# Sequence changes in a minibinder against a putative pre-16S rRNA nuclease

The target is a putative pre-16S rRNA nuclease from Actinomycetes.

Target sequence: MTRGPDKPGEDDPGPGRRIGVDVGSVRVGVAMSDPSPMLASPLQTLRRSARDDSDVAQLAELVAEHDVVEVVVGLPRTLADRHGSAAEDAVRYAGLVRHRIAPVPVRMADERLSTVSASRMLSSRGMSAREQRAVVDQAAAVEILQGWLDARSARIDRSGTGGAASEPAGSSEE

Starting binder: SERARKVETFLETYFAMVRHLLRLFRFGIDAEAARLREYRKVRRRVERYLRVEGLDTPAIRAVLERQMAELEAVARQ

Predicted complex (target, then binder):
């Protein structure tokens, strides 16, 4: 059974804060949005704990504390490891989160929705491993979430069907 | 004006992160052009946020312009 990435704005829960999640092997990067939602910013870095899933519990606490309406988990789709350990790990992690925070939806976001992959490819050619880890910890969750929010905004603008929630006719073409 | 201070802190944190990401575009053909494209996207994104939130006041606009000036300097490095 193959699960593809979810589409921003589909089955949308409406206004409210979002959390974005970058699942690493050791750490989990967390970003959060404003309630509109428009802007992603860093929230926290969690240490993974396979022993007791305390990081999943911490994430659930953040969801409750901030009245989060949607959680967005990055789906790695790199050529070298497509459908490999990284993608499977992210899907498994999203499943743990989904169980814990139901009925708040958990989405899988295609990494192509953000500039993080392209930026990482450009920068890593001249960066040490330490620098790469620091960049990934702070940037990846934000870029995942920001890419999701930008795509959501574009889809909602394109649909034009949510009259009560439709505010912006002023989308920029330029 | 506790809300205004929270928004200012939020914007400062947001822009600090964006400046960090822009510094990652240091290599490659047309890196400055790419950074300037992101700079322009950030302005539009933040202006939309302020408008929707009803926060486009002179005080918050001054914070935005200061943050955008710092971001432009990074984009042009």
């Amino acid at each position: 059974m193959t699960r593809g990435p979810d589409k921003p704005g589909e089955d949308d829960p409406g206004p409210g804060r979002r959390i974005g999640v970058d699942v690493g092997s050791v750490r989990v990067g967390v970003a959060m949005s404003d309630p509109s939602p428009m802007l992603a910013s860093p929230l926290q870095t969690l240490r993974r704990s396979a022993r007791d899933d305390s990081d999943v519990a911490q994430l659930a606490e953040l969801v409750a504390e901030h009245d989060v309406v949607e959680v967005v988990v990055g789906l790695p789709r790199t050529l070298a490891d497509r459908h490999g350990s990284a993608a499977e790990d992210a899907v498994r992690y999203a499943g743990l989160v989904r169980h814990r925070i139901a009925p708040v939806p958990v989405r899988m976001a295609d990494e192509r929705l953000s500039t993080v992959s392209a930026s990482r490819m450009l920068s890593s050619r001249g960066m040490s491993a330490r620098e790469q880890r620091a960049v990934v910890d702070q940037a990846a969750a934000v870029e995942i979430l920001q890419g999701w929010l930008d795509a959501r905004s574009a889809r909602i603008d394109r649909s034009g069907t949510g009259g009560a929630a439709s505010e912006p006719a002023g989308s920029s073409e330029e | 004006s506790e809300r205004a201070r929270k928004v200012e802190t939020f914007l400062e944190t947001y822009f600090a992160m964006v400046r960090h990401l822009l510094r990652l575009f240091r290599f490659g053909i047309d890196a400055e052009a790419a950074r300037l494209r992101e700079y322009r996207k950030v302005r539009r994104r933040v202006e939309r946020y302020l408008r929707v939130e009803g926060l486009d006041t002179p005080a918050i606009r001054a914070v935005l312009e200061r943050q955008m000036a710092e971001l432009e300097a990074v984009a042009r490095q």

None of these binders has been made or tested, so all structures and binding effects are predictions.

## L21F

Leu21, on binder helix 1, rests against target Ala139 and Glu143. With phenylalanine here, predicted binding is essentially unchanged, and the starting design remains the parent sequence, the best so far. The ring keeps target Ala139 and trades Glu143 for Val142, suggesting that extra bulk fits but adds little.

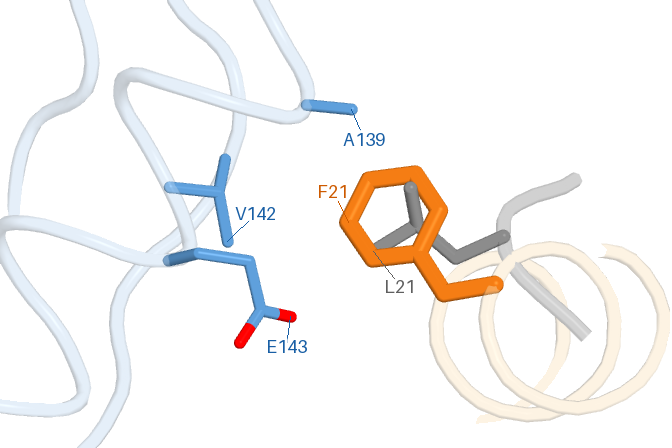
L21F, with the old side chain in gray, the new one in orange, and target Ala139, Val142 and Glu143 in blue. Each close-up shows one of several predicted models, with close polar atoms joined by dashes; the discussion ignores those that don't recur across predictions.

## R45A

Arg45, on binder helix 2, lies against target Leu39 and Gln146 and forms a salt bridge with Asp150. Alanine is predicted to diminish binding sharply and is not kept. The variant cannot be placed reliably on the target, probably because a methyl group supplies neither arginine's reach nor its charge.

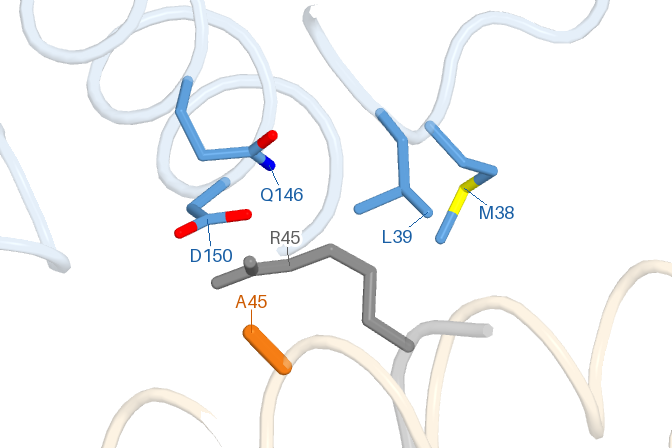
R45A with target Met38, Leu39, Gln146 and Asp150.

## F27L/E38M/R45K

Binder loop residue Phe27 grazes target Leu122 and Gly126. On binder helix 2, Glu38 brushes target Thr115 and Arg45 pairs with target Asp150. The variant is expected to be a weaker binder, so the parent sequence stands. No dependable bound arrangement emerges to show which change is responsible.

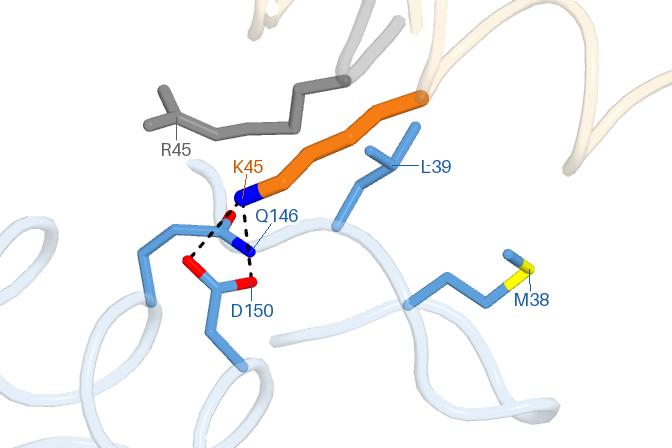
R45K with target Met38, Leu39, Gln146 and Asp150.

## H20M/L24V/F27H

On binder helix 1, His20 has no lasting contact, while Leu24 touches target Met127 and Val135 and makes a backbone hydrogen bond to Ser123. Binder Phe27 skims target Leu122 and Gly126. The modelled interface improves, and this variant becomes the parent sequence.

The binder shifts, with Met20 meeting target Val135, Val24 retaining target Met127, and His27 lacking a steady partner. Methionine's new nonpolar contact may help, but its effect is not isolated.

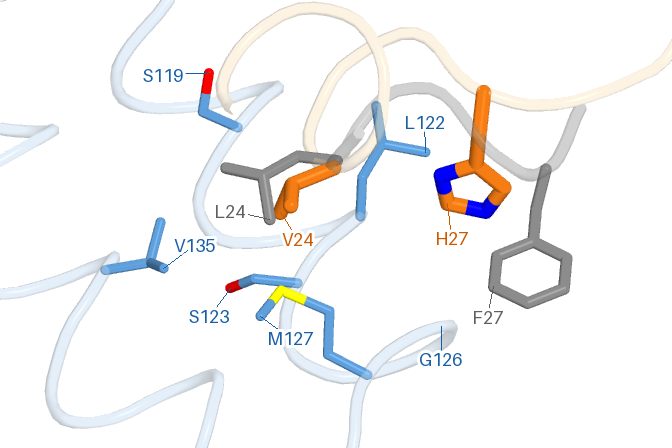
L24V and F27H with target Ser119, Leu122, Ser123, Gly126, Met127 and Val135.

## M20F/R45Y/E53P

Binder Met20 touches target Val135, and binder Arg45 pairs with target Asp150. Glu53, on binder helix 2, hydrogen-bonds to target Ser36 near the similarly charged Asp34. These changes are expected to reduce affinity greatly and are dropped.

The binder docks differently, with Phe20 on target Leu122 and Pro53 disengaged. Its Tyr45 meets target Leu39, Val142 and Gln146 and hydrogen-bonds to the Ala40 backbone. The lost salt bridge and proline's tendency to disrupt helices could both contribute.

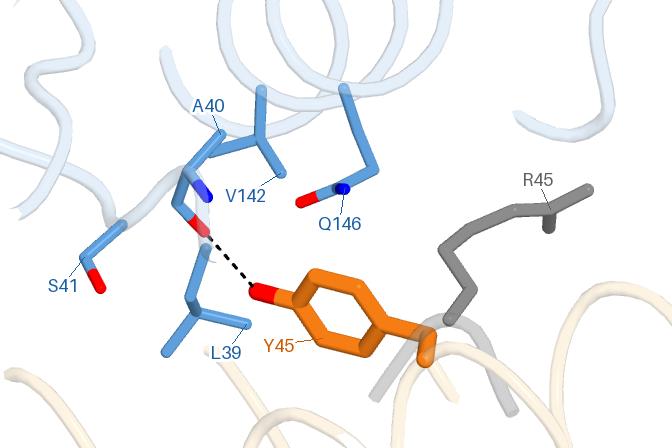
R45Y with target Leu39, Ala40, Ser41, Val142 and Gln146, the old binder overlaid on the new pose.

## Y14F/M17N/R48Y

On binder helix 1, Tyr14 touches target Leu39, and Met17 touches target Pro42 and Val142. Arg48, on binder helix 2, lies along target Met38 and pairs with Asp157. The variant is predicted to bind far more weakly and is set aside. Its placement is too uncertain to give contacts, though removing both a nonpolar side chain and a salt bridge is a plausible cause.

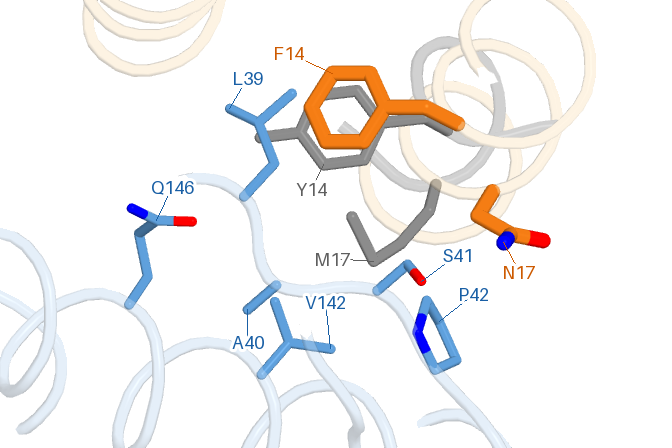
Y14F and M17N with target Leu39, Ala40, Ser41, Pro42, Val142 and Gln146.

## E53L

Binder Glu53 hydrogen-bonds to target Ser36 while sitting near the negative charge of Asp34. With leucine, the modelled interface deteriorates, and the parent sequence is retained. The binder shifts and Leu53 finds no stable partner. Relieving charge repulsion apparently does not make up for losing a polar group here.

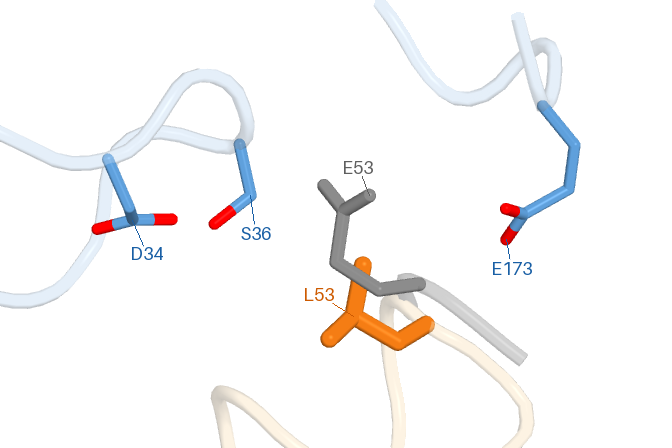
E53L with target Asp34, Ser36 and Glu173.

## Y14F/V24L/R48F

Binder Tyr14 and Val24 touch target Leu39 and Met127, respectively, and binder Arg48 engages target Met38 and Asp157. This variant is expected to be a much weaker binder and is not carried forward.

In a different binding arrangement, Phe14 is disengaged, Leu24 meets target Gln132, and Phe48 keeps only target Met38. Losing the salt bridge to Asp157 may matter, although the three effects cannot be separated.

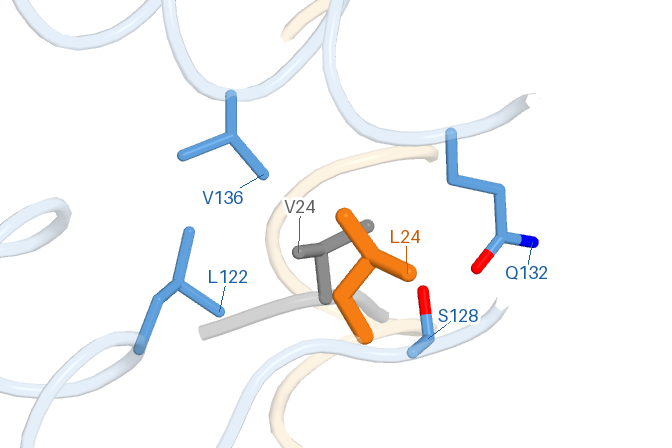
V24L with target Leu122, Ser128, Gln132 and Val136, the old binder overlaid on the new pose.

## V24I

Binder Val24 sits against target Met127. Isoleucine is predicted to boost binding and enters the parent sequence. The binder shifts, and Ile24 now rests on target Leu122. The additional carbon probably gives better reach into this nonpolar patch.

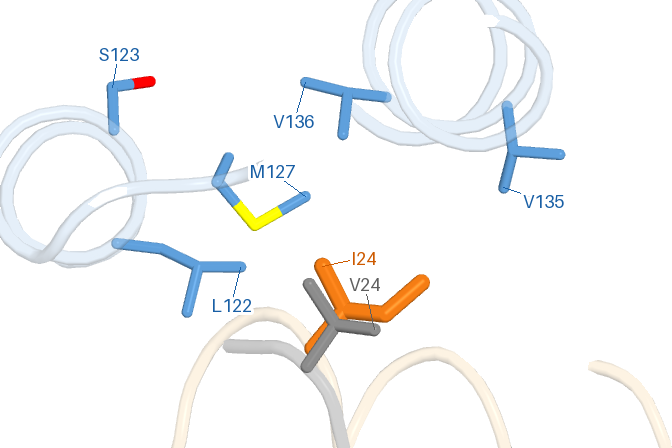
V24I with target Leu122, Ser123, Met127, Val135 and Val136.

## L21V/R26T/K41R

Binder Leu21 touches target Ala139. Arg26, in a binder loop, hydrogen-bonds to target Thr115 and forms a salt bridge with Glu143, while Lys41 on binder helix 2 grazes target Asp150. The modelled interface deteriorates markedly, and the changes are discarded.

After a shift, binder Val21 meets target Val116, Ala139 and Glu143. The binder's Thr26 has no steady partner, and its Arg41 brushes target Thr115. Target Glu143 loses its positive partner and now lies near binder Glu38, so unfavorable electrostatics may contribute.

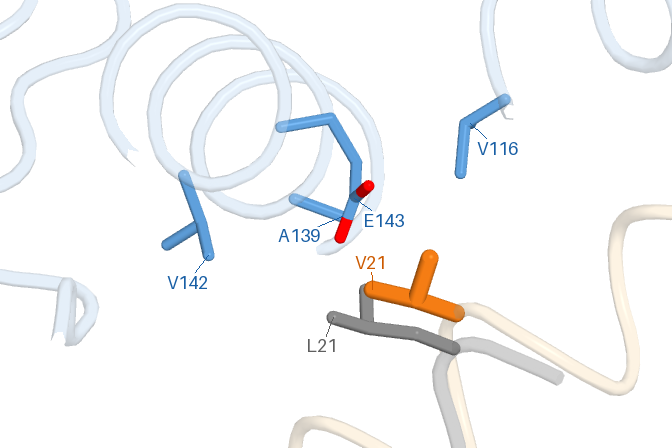
L21V with target Val116, Ala139, Val142 and Glu143.

## Y14A/K41R/Q77R

Binder Tyr14 rests on target Leu39, binder Lys41 just reaches target Asp150, and the binder's terminal Gln77 has no lasting contact. A large reduction in affinity is expected, so the parent sequence stays.

Ala14 only skims target Leu39, Arg41 grazes target Thr115 and Val116, and Arg77 remains free. The shifted binder gains contacts through Thr9 and Thr13 but loses others through Met17, Leu21 and Phe25. Removing the aromatic ring may be what lets helix 1 slide.

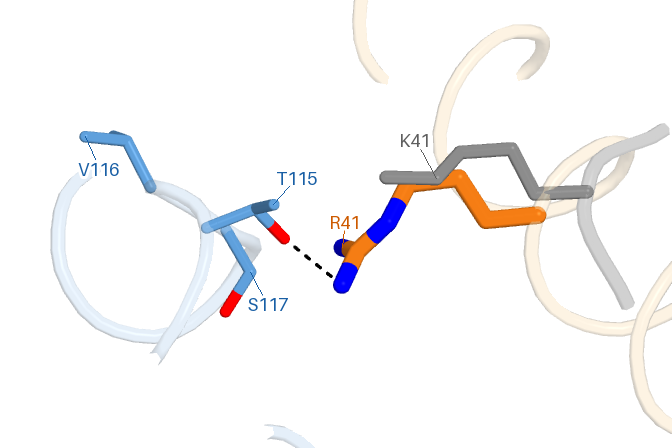
K41R with target Thr115, Val116 and Ser117, the old binder overlaid on the new pose.

## R48H/Y49F/V52R

On binder helix 2, Arg48 touches target Met38 and Ser153 and pairs with Asp157. Neighboring Tyr49 covers target Asp34, Met38 and Leu39, and binder Val52 brushes target Ser36 and Met38. The changes are predicted to diminish binding substantially and are not kept.

His48 and Arg52 both touch target Met38, while Phe49 retains target Asp34 and Leu39. The bridge to Asp157 disappears, as does that between binder Arg26 and target Glu143, which may explain much of the decline.

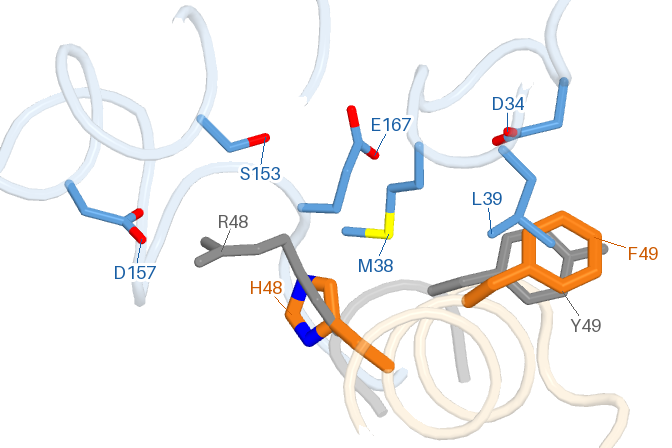
Y49F and R48H with target Asp34, Met38, Leu39, Ser153, Asp157 and Glu167.

## M17S/I24L/E53Q

Binder Met17 touches target Pro42 and Val142, binder Ile24 touches target Leu122, and binder Glu53 hydrogen-bonds to target Ser36 near Asp34. The variant is predicted to bind more tightly and becomes the parent sequence.

Ser17 keeps target Pro42, Leu24 meets target Val135, and Gln53 lightly contacts target Ser36. As the binder shifts, its Leu21 gains target Val142, its Phe25 leaves target Ser119 and Glu143, and its Arg26 loses the salt bridge to Glu143. Glutamine may help by removing repulsion while staying polar, unlike leucine, but no single change can take the credit.

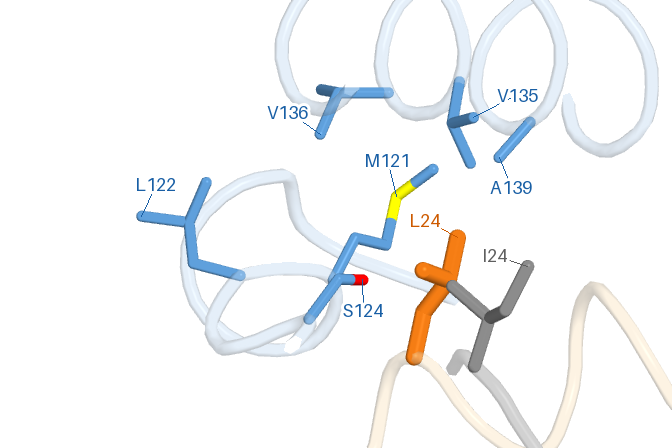
I24L with target Met121, Leu122, Ser124, Val135, Val136 and Ala139.

## T13I/R23F/I29G

Thr13 and Arg23 on binder helix 1, and Ile29 in the following loop, make no consistent target contact. The variant is expected to be a far weaker binder and is dropped. The new residues also stay unengaged, while a shift brings binder Val52 onto target Met38. The contacts do not explain the result, though glycine might loosen the loop.

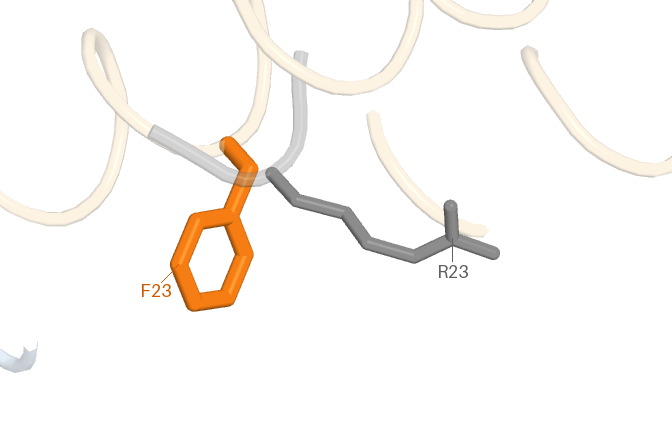
R23F, with no target residue near enough to draw.

## E38L

Binder Glu38 now hydrogen-bonds to target Thr115, close to the like charge of Glu143. Leucine is expected to reduce affinity, so glutamate stays. Leu38 has no stable partner, and the shifted binder's Leu21 loses target Val142. The hydrogen bond seems to be worth more than relief from the repulsion.

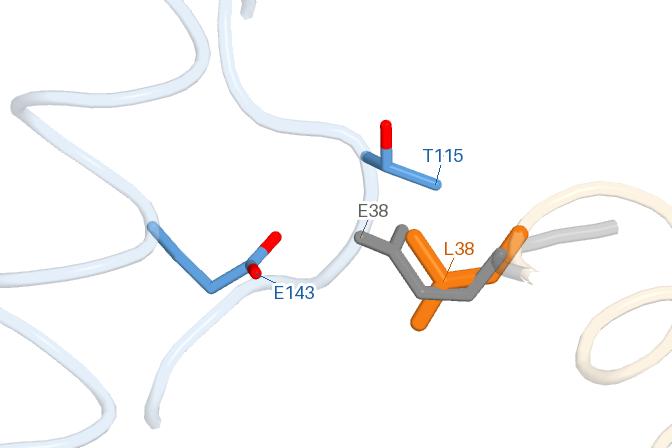
E38L with target Thr115 and Glu143.

## R23F

Binder Arg23 has no persistent target contact. With phenylalanine here, the design is predicted to bind more weakly, leaving the parent sequence in place. Phe23 is likewise unengaged, while binder Tyr14 gains target Ala40 and binder Val52 gains target Met38. These contacts offer no explanation for the decline.

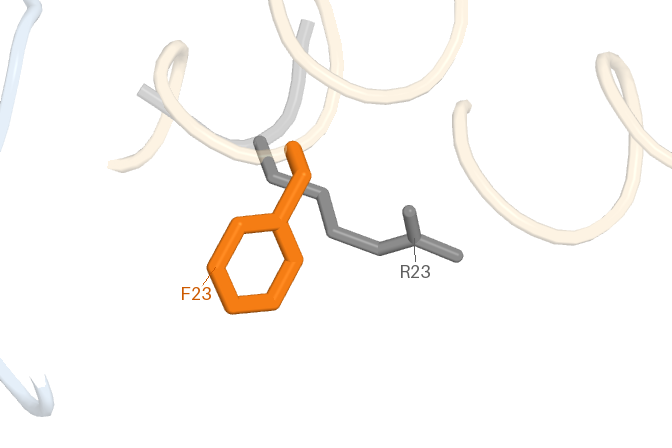
R23F, with no target residue within drawing range.

## T13I/R23F/Q67E

Binder Thr13 and Arg23 lack steady target partners, as does Gln67 on helix 3. The modelled interface deteriorates, and the variant is set aside.

Ile13 meets target Asp34, Leu39 and Ser41, and Phe23 meets target Gln132 and Val135. The shifted binder also gains contacts through Ala16 and Met20, but its Phe10 and Tyr14 leave target Leu39 and its Ser17 leaves target Pro42. The new contacts may be displacing more useful ones.

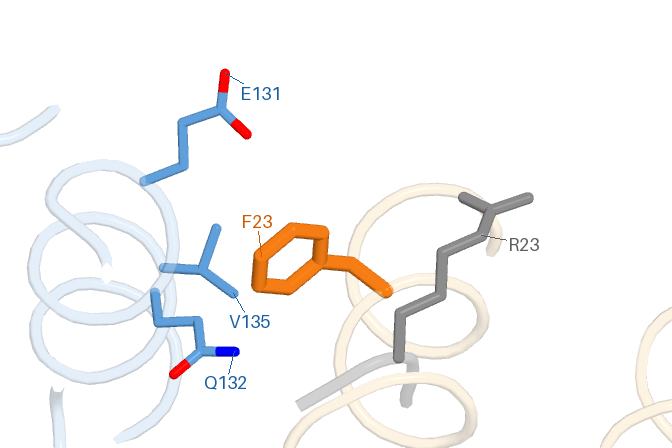
R23F with target Glu131, Gln132 and Val135, the old binder overlaid on the new pose.

## R37E/E38L/R45K

On binder helix 2, Arg37 has no lasting contact, Glu38 hydrogen-bonds to target Thr115, and Arg45 touches target Gln146 and pairs with Asp150. The changes are predicted to diminish binding severely and are not adopted.

In the shifted binder, Glu37 and Leu38 are unengaged, while Lys45 touches target Leu39 and Gln146 and preserves the salt bridge. Binder Leu21 loses target Val142 and binder Arg48 loses its packing against target Ser153, despite new contacts elsewhere. E38L, unfavorable alone, probably accounts for part of the loss.

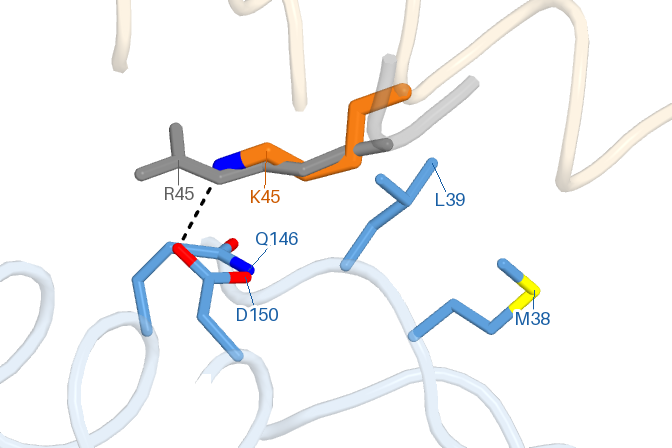
R45K with target Met38, Leu39, Gln146 and Asp150.

## M17S/H20M/F27H/E53Q relative to the start

The best design overall comes from the M17S/I24L/E53Q variant, which inherits Met20 and His27 and returns position 24 to leucine. It is expected to be a much stronger binder than the starting design, and its interface is predicted with confidence.

Final binder: SERARKVETFLETYFASVRMLLRLFRHGIDAEAARLREYRKVRRRVERYLRVQGLDTPAIRAVLERQMAELEAVARQ

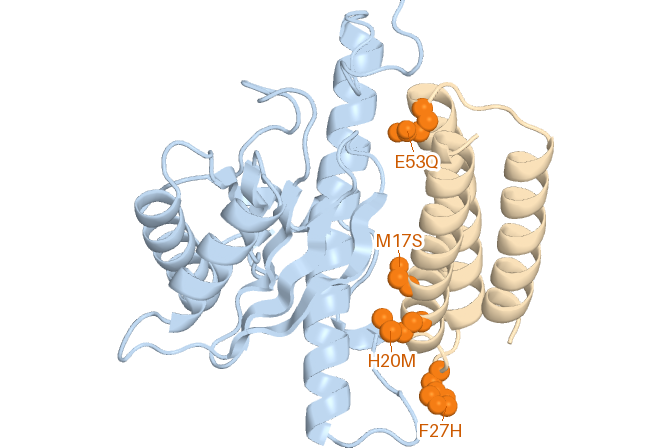
The final complex, with the target in pale blue, the binder in pale orange, and side chains that differ from the start as orange spheres.

## What this target wants from a binder

The predictions favor aromatic and nonpolar side chains around target Leu39, supplied by binder Phe10, Tyr14, Val46 and Tyr49. A second nonpolar patch pairs binder Leu21 with target Ala139 and Val142, and binder Leu24 with target Val135. Binder position 21 tolerates phenylalanine, isoleucine does better than valine at 24, and a small serine at 17 can maintain contact with target Pro42.

They also favor arginine at binder positions 45 and 48, facing target Asp150 and Asp157. The evidence is most direct for Arg45, since Arg48 changes only in combinations. Polar side chains are preferred at binder positions 38 and 53, with glutamate facing target Thr115 and glutamine near target Ser36.

The predictions argue against replacing either of those polar residues with leucine, removing the two arginines, or placing phenylalanine at binder position 23. Added contacts alone are a poor guide, particularly when they come at the expense of the packing around target Leu39.